Student: The target is a putative conserved small protein from Congregibacter, possibly just one domain of it: MADSPEREQRRADFLAQTARIPFAELQRYFAAGRLVLVSDDLDLIEVAVQLSEDNAPQFEAWLQDGLLGGVSDELATRWLVDEGMLWAVVADPWVLVQLRDAGAGAAAPDV

The starting binder is a 117-residue nanobody, numbered sequentially along its chain: QVQLQESGGGLVQPGGSLRLSCAASGSTIRNSIVGWYRQAPGKQREPVAISYTERLINYAEPVKGRFTISRDNAQNKVYLQMNSLKPEDTAVYYCWLWLFNPSSESWGQGTQVTVSS

The predicted pose of the binder on its target:
Amino acid sequence: MADSPEREQRRADFLAQTARIPFAELQRYFAAGRLVLVSDDLDLIEVAVQLSEDNAPQFEAWLQDGLLGGVSDELATRWLVDEGMLWAVVADPWVLVQLRDAGAGAAAPDV
Amino acid sequence: QVQLQESGGGLVQPGGSLRLSCAASGSTIRNSIVGWYRQAPGKQREPVAISYTERLINYAEPVKGRFTISRDNAQNKVYLQMNSLKPEDTAVYYCWLWLFNPSSESWGQGTQVTVSS
Repeated sequence: MADSPEREQRRADFLAQTARIPFAELQRYFAAGRLVLVSDDLDLIEVAVQLSEDNAPQFEAWLQDGLLGGVSDELATRWLVDEGMLWAVVADPWVLVQLRDAGAGAAAPDV
Repeated sequence: QVQLQESGGGLVQPGGSLRLSCAASGSTIRNSIVGWYRQAPGKQREPVAISYTERLINYAEPVKGRFTISRDNAQNKVYLQMNSLKPEDTAVYYCWLWLFNPSSESWGQGTQVTVSS
């Protein structure tokens, strides 16, 4: 099923801002309560697109299924110590983050 | 230490309106998921309106088109505008807040809404 031109542009925009960065650079967003951890089972860019399209039912389903969630103090501390790298994209008001091979030297997420 | 205090409940005739208010303290609602739940006597507490962001909102099917959730981030308050009230809307209404970092859930004490002629 082909995406509309508008959705394809939003996907491209999110992909362009997606970066793999150290958690230390995300720490201010964690402190502000803005980080949302995205399961490796989901496409980070698709999550950003669905949020930008105000798809509340899909977002609710992902939260209920445990595919989106918060970051615990314990996990955040571990990432600081281990110098963890995360894929990150802004989907206002949140910063979506994903580990996907961040600690194992793996390739960037596909779109 | 998030504290939530509801107000605005009361007795109203069918077809009437009420506006519930929830004042939050101990954390800002700006980066929180907020919402309203209700519990009728003998029933399980159920979601009514959940605001994931200012725009990303889900309503329970029985209240769609009649209830509107909104936020005032400057005053740290959440509202529920309830229009076209029906007897089946009679319940205790609870303000609810969820934080992501670290994950935590907070509930208000509840406010009674009674719809009766």

Where does it sit?

Tutor: On a patch that includes the target's helical F30, F59, E60 and L63, strand residues V36 and W94, and loop residues D54 and G69 to S72. The nanobody reaches it mostly through CDR2 and CDR3. All structures here are predicted, and every effect on binding is a model's judgment of the interface, not a measurement. Each round edits the nanobody and compares it with the reference, the best design so far.

Student: The first round is Y52D, in CDR2. What does the tyrosine touch?

Tutor: It lies against the target's F59, E60 and L63 and hydrogen-bonds to E60. The variant is expected to be a weaker binder, and the model cannot place it reliably. Aspartate probably loses the ring's packing while bringing a negative charge close to E60.

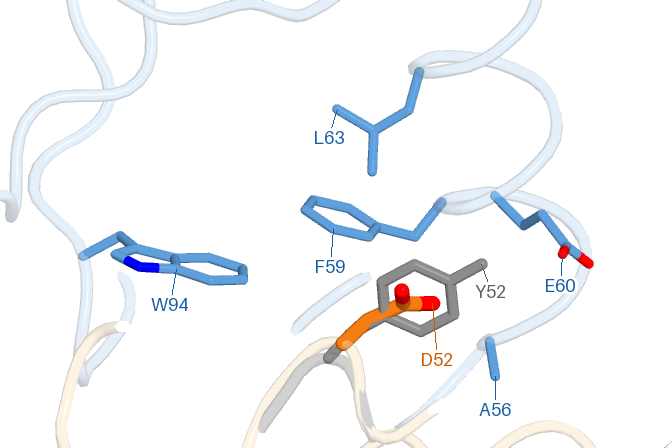
Y52D laid onto the reference pose near the target's F59, E60 and L63, with the old side chain gray, the new one orange and target residues blue. Throughout, dashed lines are the polar contacts of just the one model drawn; some don't hold up in repeat predictions, and the text doesn't count them.

Student: What about N58S, also in CDR2?

Tutor: N58 hydrogen-bonds to the target's E60. The edit is computed to be favorable, so it enters the reference. Serine makes a hydrogen bond to the same partner, and the contacts don't explain the gain.

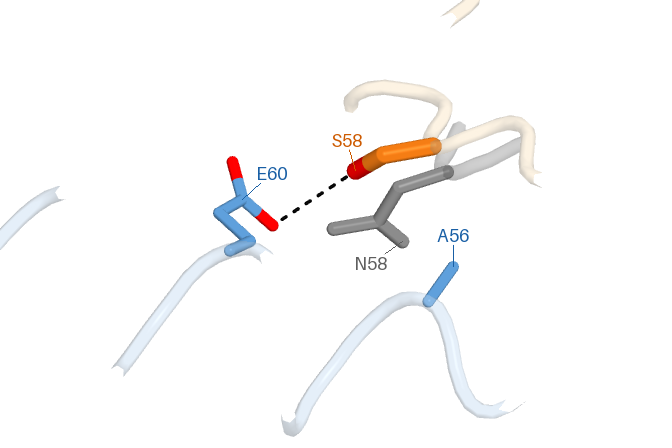
N58S with the target's A56 and E60.

Student: And P102H, in CDR3?

Tutor: The proline rests on the target's D73. Predicted binding is about unchanged, and the proline stays. Histidine only grazes D73. The binder's N101 trades hydrogen bonds to the target backbone at R34 and L35 for one at A31, and its F100 loses a backbone bond to V71, apparently at little net cost.

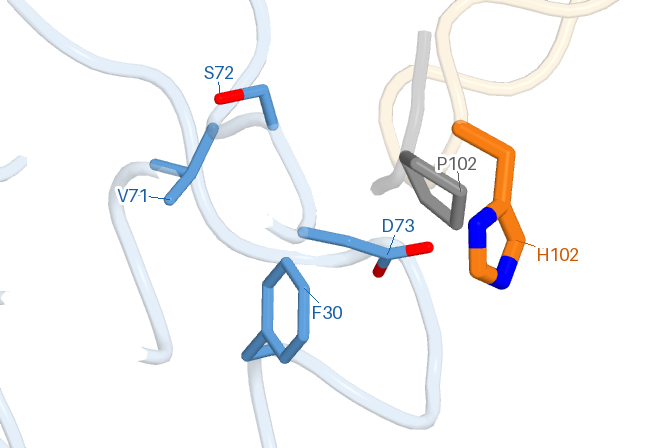
P102H beside the target's F30, V71, S72 and D73.

Student: What happens with Y52G?

Tutor: This replaces the tyrosine lying on the target's F59, E60 and L63. By the model, the variant is far less likely to bind, and its pose is uncertain. Glycine leaves no side chain to pack or bond to E60, and may also loosen CDR2.

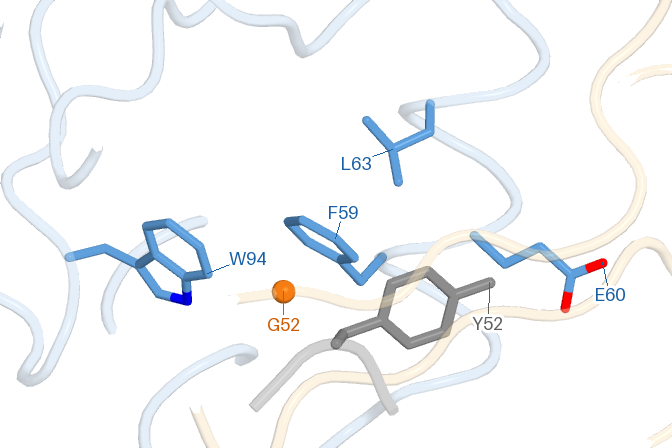
Y52G with the target's F59, E60, L63 and W94.

Student: Next is N101L, in CDR3.

Tutor: N101 touches the target's F30, G33 and L35 and hydrogen-bonds to the backbone of R34 and L35. Leucine is computed to be unfavorable, with no dependable pose. It is close to asparagine in size but its side chain cannot hydrogen-bond, which may leave those backbone groups unsatisfied.

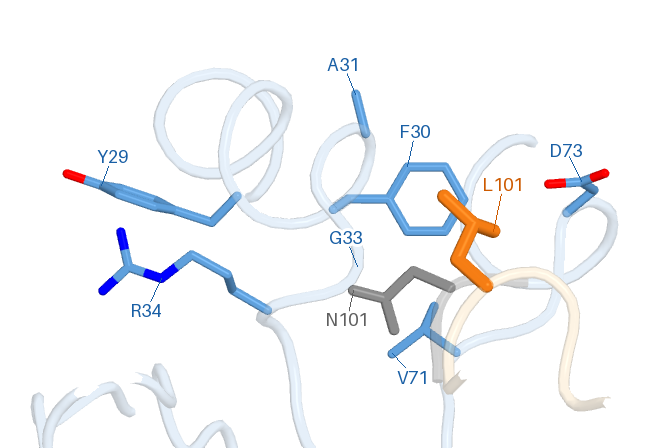
N101L near the target's F30, G33 and R34.

Student: How about W98D?

Tutor: W98, in CDR3, has no consistent contact with the target. The variant is expected to be a much weaker binder, and no clear pose emerges. Direct contacts can't account for that. The tryptophan may support CDR3 from within the nanobody, something a small, charged side chain would do poorly.

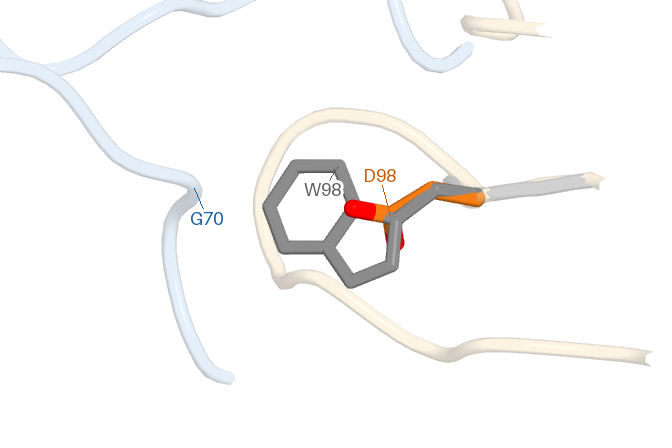
W98D laid onto the reference pose, with the target's G70.

Student: What does L56Q do?

Tutor: L56, in CDR2, nestles against the target's D54, N55, A56 and F59. Glutamine is computed to be strongly unfavorable, and the model settles on no firm placement. A polar amide probably suits the greasy surfaces of A56 and F59 less well than leucine.

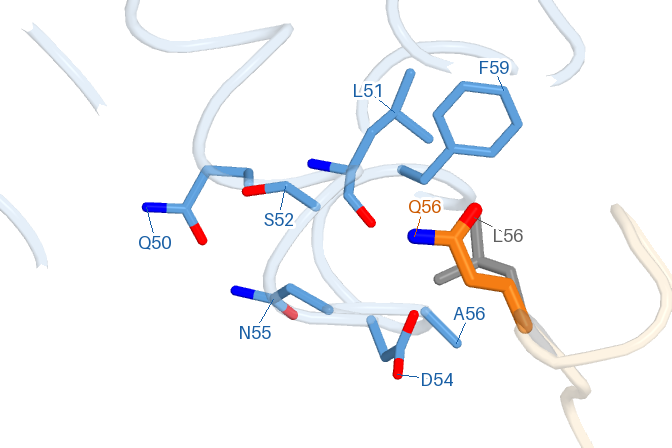
L56Q laid onto the reference pose among the target's D54, N55, A56 and F59.

Student: And N101I?

Tutor: The asparagine again starts against the target's F30, G33 and L35, bonded to the R34 and L35 backbone. The model makes this variant far less likely to bind and cannot position it with confidence. Like leucine, isoleucine offers no polar group, and its branch near the backbone may also crowd the loop.

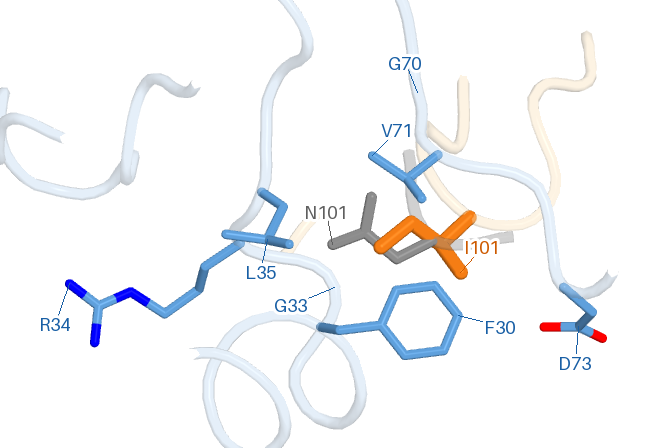
N101I near the target's F30, G33, R34 and L35.

Student: What about N101Y?

Tutor: It replaces the same asparagine, with the same packing and two bonds to the target backbone. This design is expected to be a much stronger binder and becomes the reference, carrying N58S+N101Y. Tyrosine lies against the target's F30 and A31 and hydrogen-bonds to D73. Its ring and polar tip likely supply a combination that leucine and isoleucine lack.

The gain comes despite losing the asparagine's bonds and three other contacts: binder S58 with target E60, the backbone bond from binder F100 to target V71, and binder P102 with target D73.

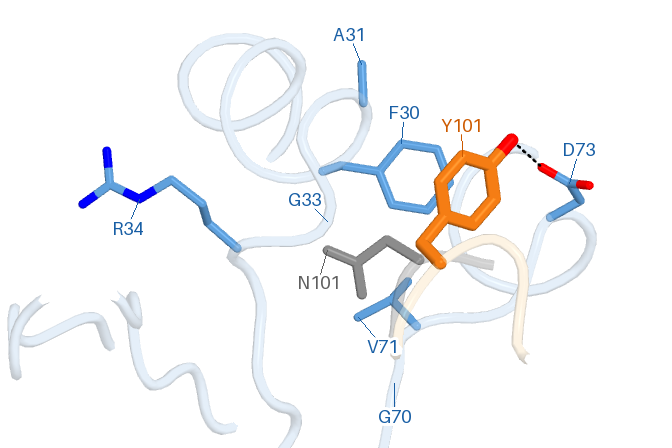
N101Y with the target's F30, A31 and D73.

Student: Then comes Y101S.

Tutor: Y101 has that packing on the target's F30 and A31 and the bond to D73. Serine is computed to be highly unfavorable by comparison. It touches F30 and L35 and bonds to the target backbone at F30, G33, R34 and L35. The binder's S58 and F100 also recover their lost bonds, and its P102 meets F30. Extra hydrogen bonds seemingly don't make up for the ring and its reach to D73.

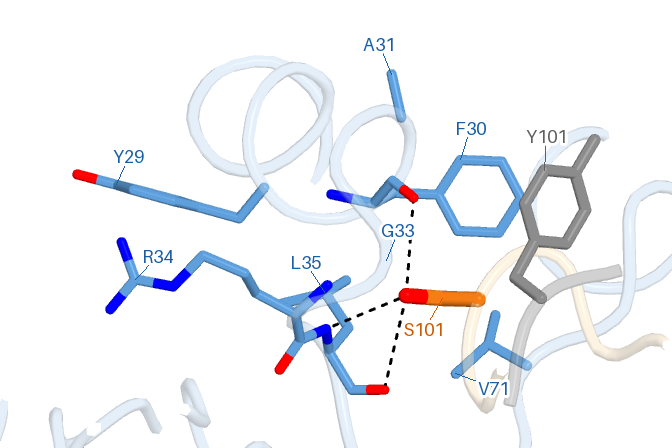
Y101S beside the target's F30, G33, R34 and L35.

Student: What of I57Q, in CDR2?

Tutor: I57 only brushes the target's A56. By the model, the variant is much less likely to bind. Glutamine brushes A56 too, so the contacts offer no explanation. Isoleucine might help hold the shape of CDR2.

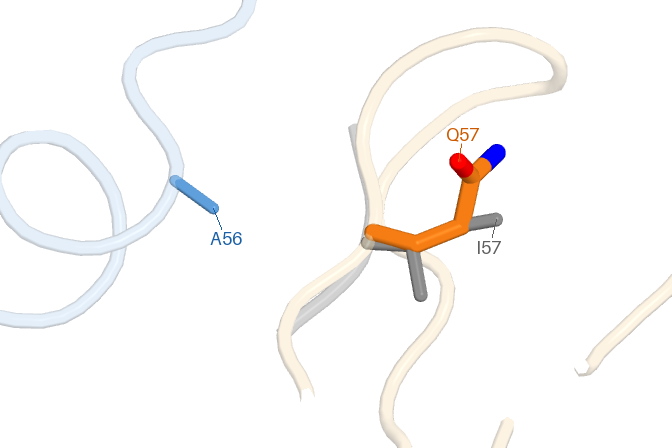
I57Q with the target's A56.

Student: And R55D, in the same loop?

Tutor: R55 leans on the target's D54 and forms a salt bridge with it. Expect a weaker binder, the model says. Aspartate hardly reaches D54, and the likely cost is replacing an attraction with two like charges.

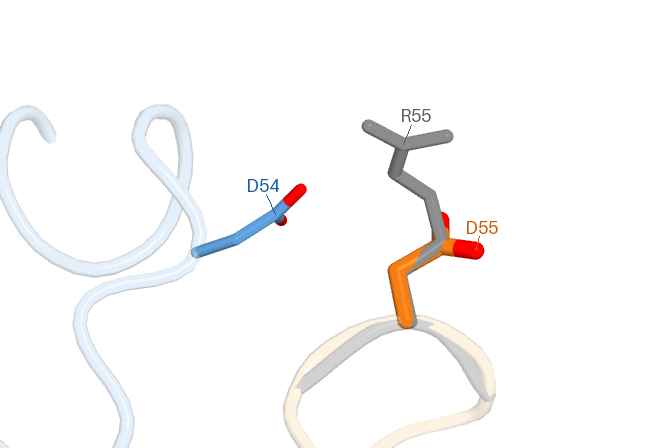
R55D with the target's D54.

Student: How does F100P fare?

Tutor: F100, in CDR3, packs against the target's V36, L63, G69, G70 and W94. Proline is computed to be very unfavorable, leaving the pose unresolved. It probably cannot fill that largely nonpolar hollow, and its rigid backbone may distort the loop.

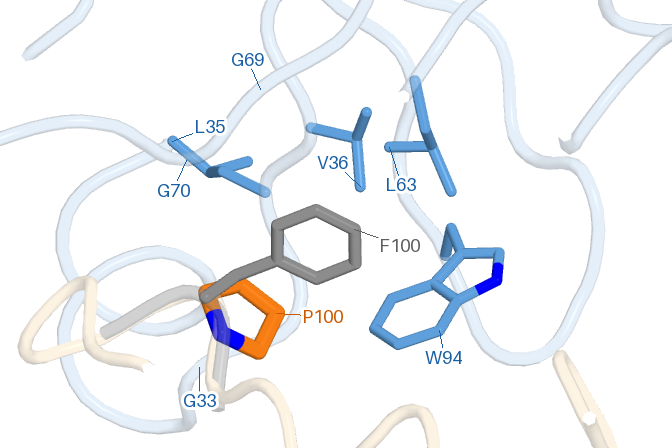
F100P among the target's V36, L63, G69, G70 and W94.

Student: What about S103I, also in CDR3?

Tutor: S103 makes no lasting contact with the target. The variant is more likely to bind, by the model, so S103I joins the reference. Isoleucine settles against the target's G70, V71 and S72. The larger, nonpolar side chain probably helps by covering loop surface that serine left open.

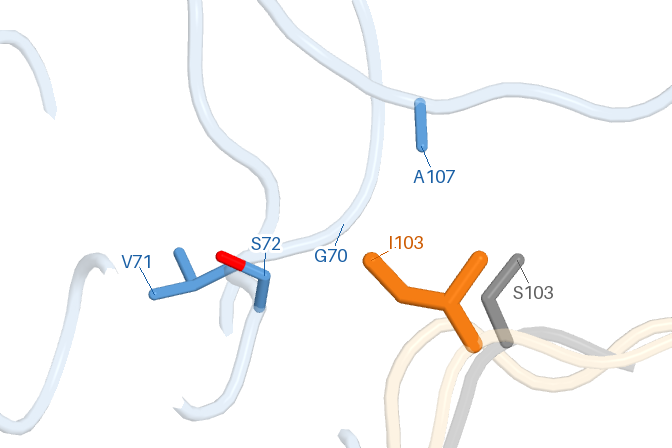
S103I with the target's G70, V71 and S72.

Student: And I33V, in CDR1?

Tutor: I33 makes glancing contact with the target's L63. With valine, the nanobody is expected to be a weaker binder. That contact fades, although the binder's S58 regains its bond to the target's E60. The missing methyl group may matter for reaching L63 or for packing within the nanobody.

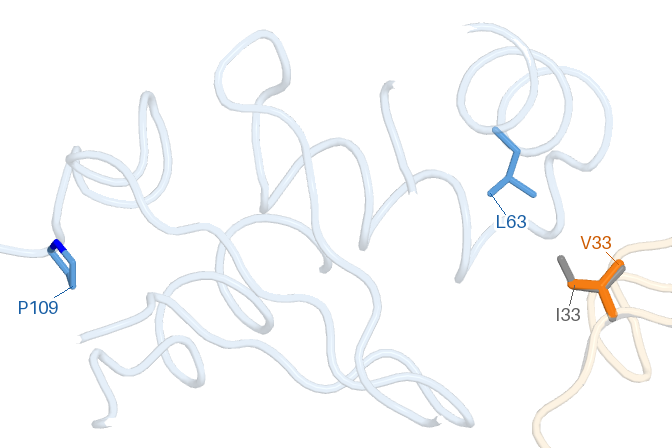
I33V near the target's L63.

Student: What does Y52F do?

Tutor: Y52 still packs on the target's F59, E60 and L63 and bonds to E60. The edit is computed to be unfavorable. Phenylalanine keeps the packing but loses the hydrogen bond, and a restored bond from the binder's S58 to E60 doesn't compensate. Together with aspartate and glycine, this suggests the position needs both ring and hydroxyl.

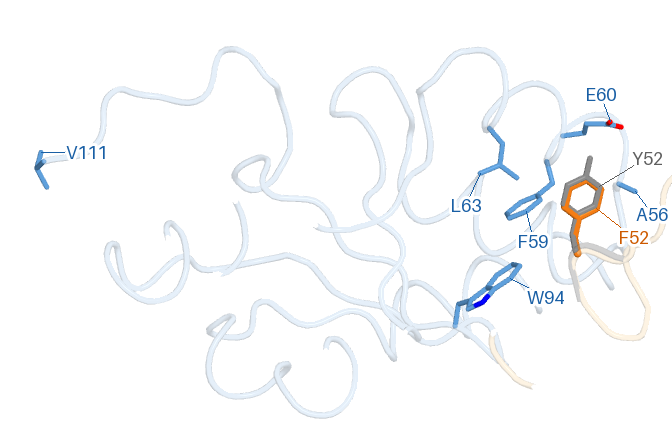
Y52F with the target's F59, E60 and L63.

Student: Which design comes out best overall?

Tutor: N58S+N101Y+S103I, which has a confidently modelled interface and is expected to be a much stronger binder than the start. Its sequence is: QVQLQESGGGLVQPGGSLRLSCAASGSTIRNSIVGWYRQAPGKQREPVAISYTERLISYAEPVKGRFTISRDNAQNKVYLQMNSLKPEDTAVYYCWLWLFYPISESWGQGTQVTVSS

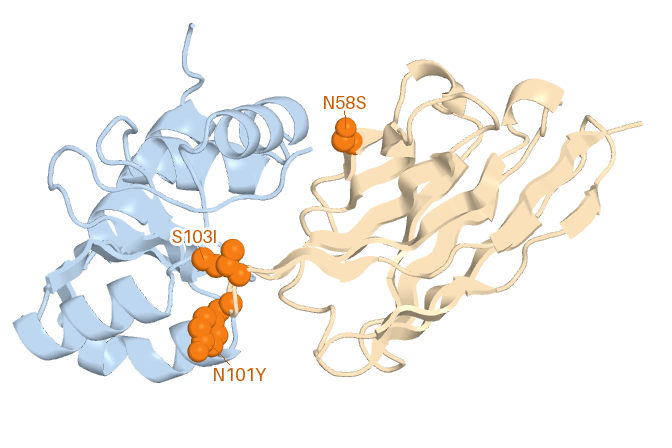
The whole final complex, with the target pale blue, the binder pale orange and the side chains that differ from the start as orange spheres.

Student: So what does this target want from a binder?

Tutor: In CDR2, the predictions favor tyrosine at 52 for the target's F59, E60 and L63, positively charged arginine at 55 for D54, and nonpolar leucine at 56 for L51, A56 and F59. Serine is preferred to asparagine at 58, though its bond to E60 comes and goes.

In CDR3, they favor phenylalanine at 100 between the target's V36, L63 and W94, tyrosine at 101 for F30, A31 and D73, and isoleucine at 103 along G70 to S72. The binder's N31 also bonds to the target's A32 backbone, and its T53 packs on P93 and W94, but neither is tested.

The predictions argue against acidic side chains facing the target's D54 or E60, a polar residue at binder position 56, proline at 100, and leucine, isoleucine or serine at 101. They also favor keeping the binder's I33, I57 and W98, whose replacement lowers predicted binding even though they make little or no contact with the target.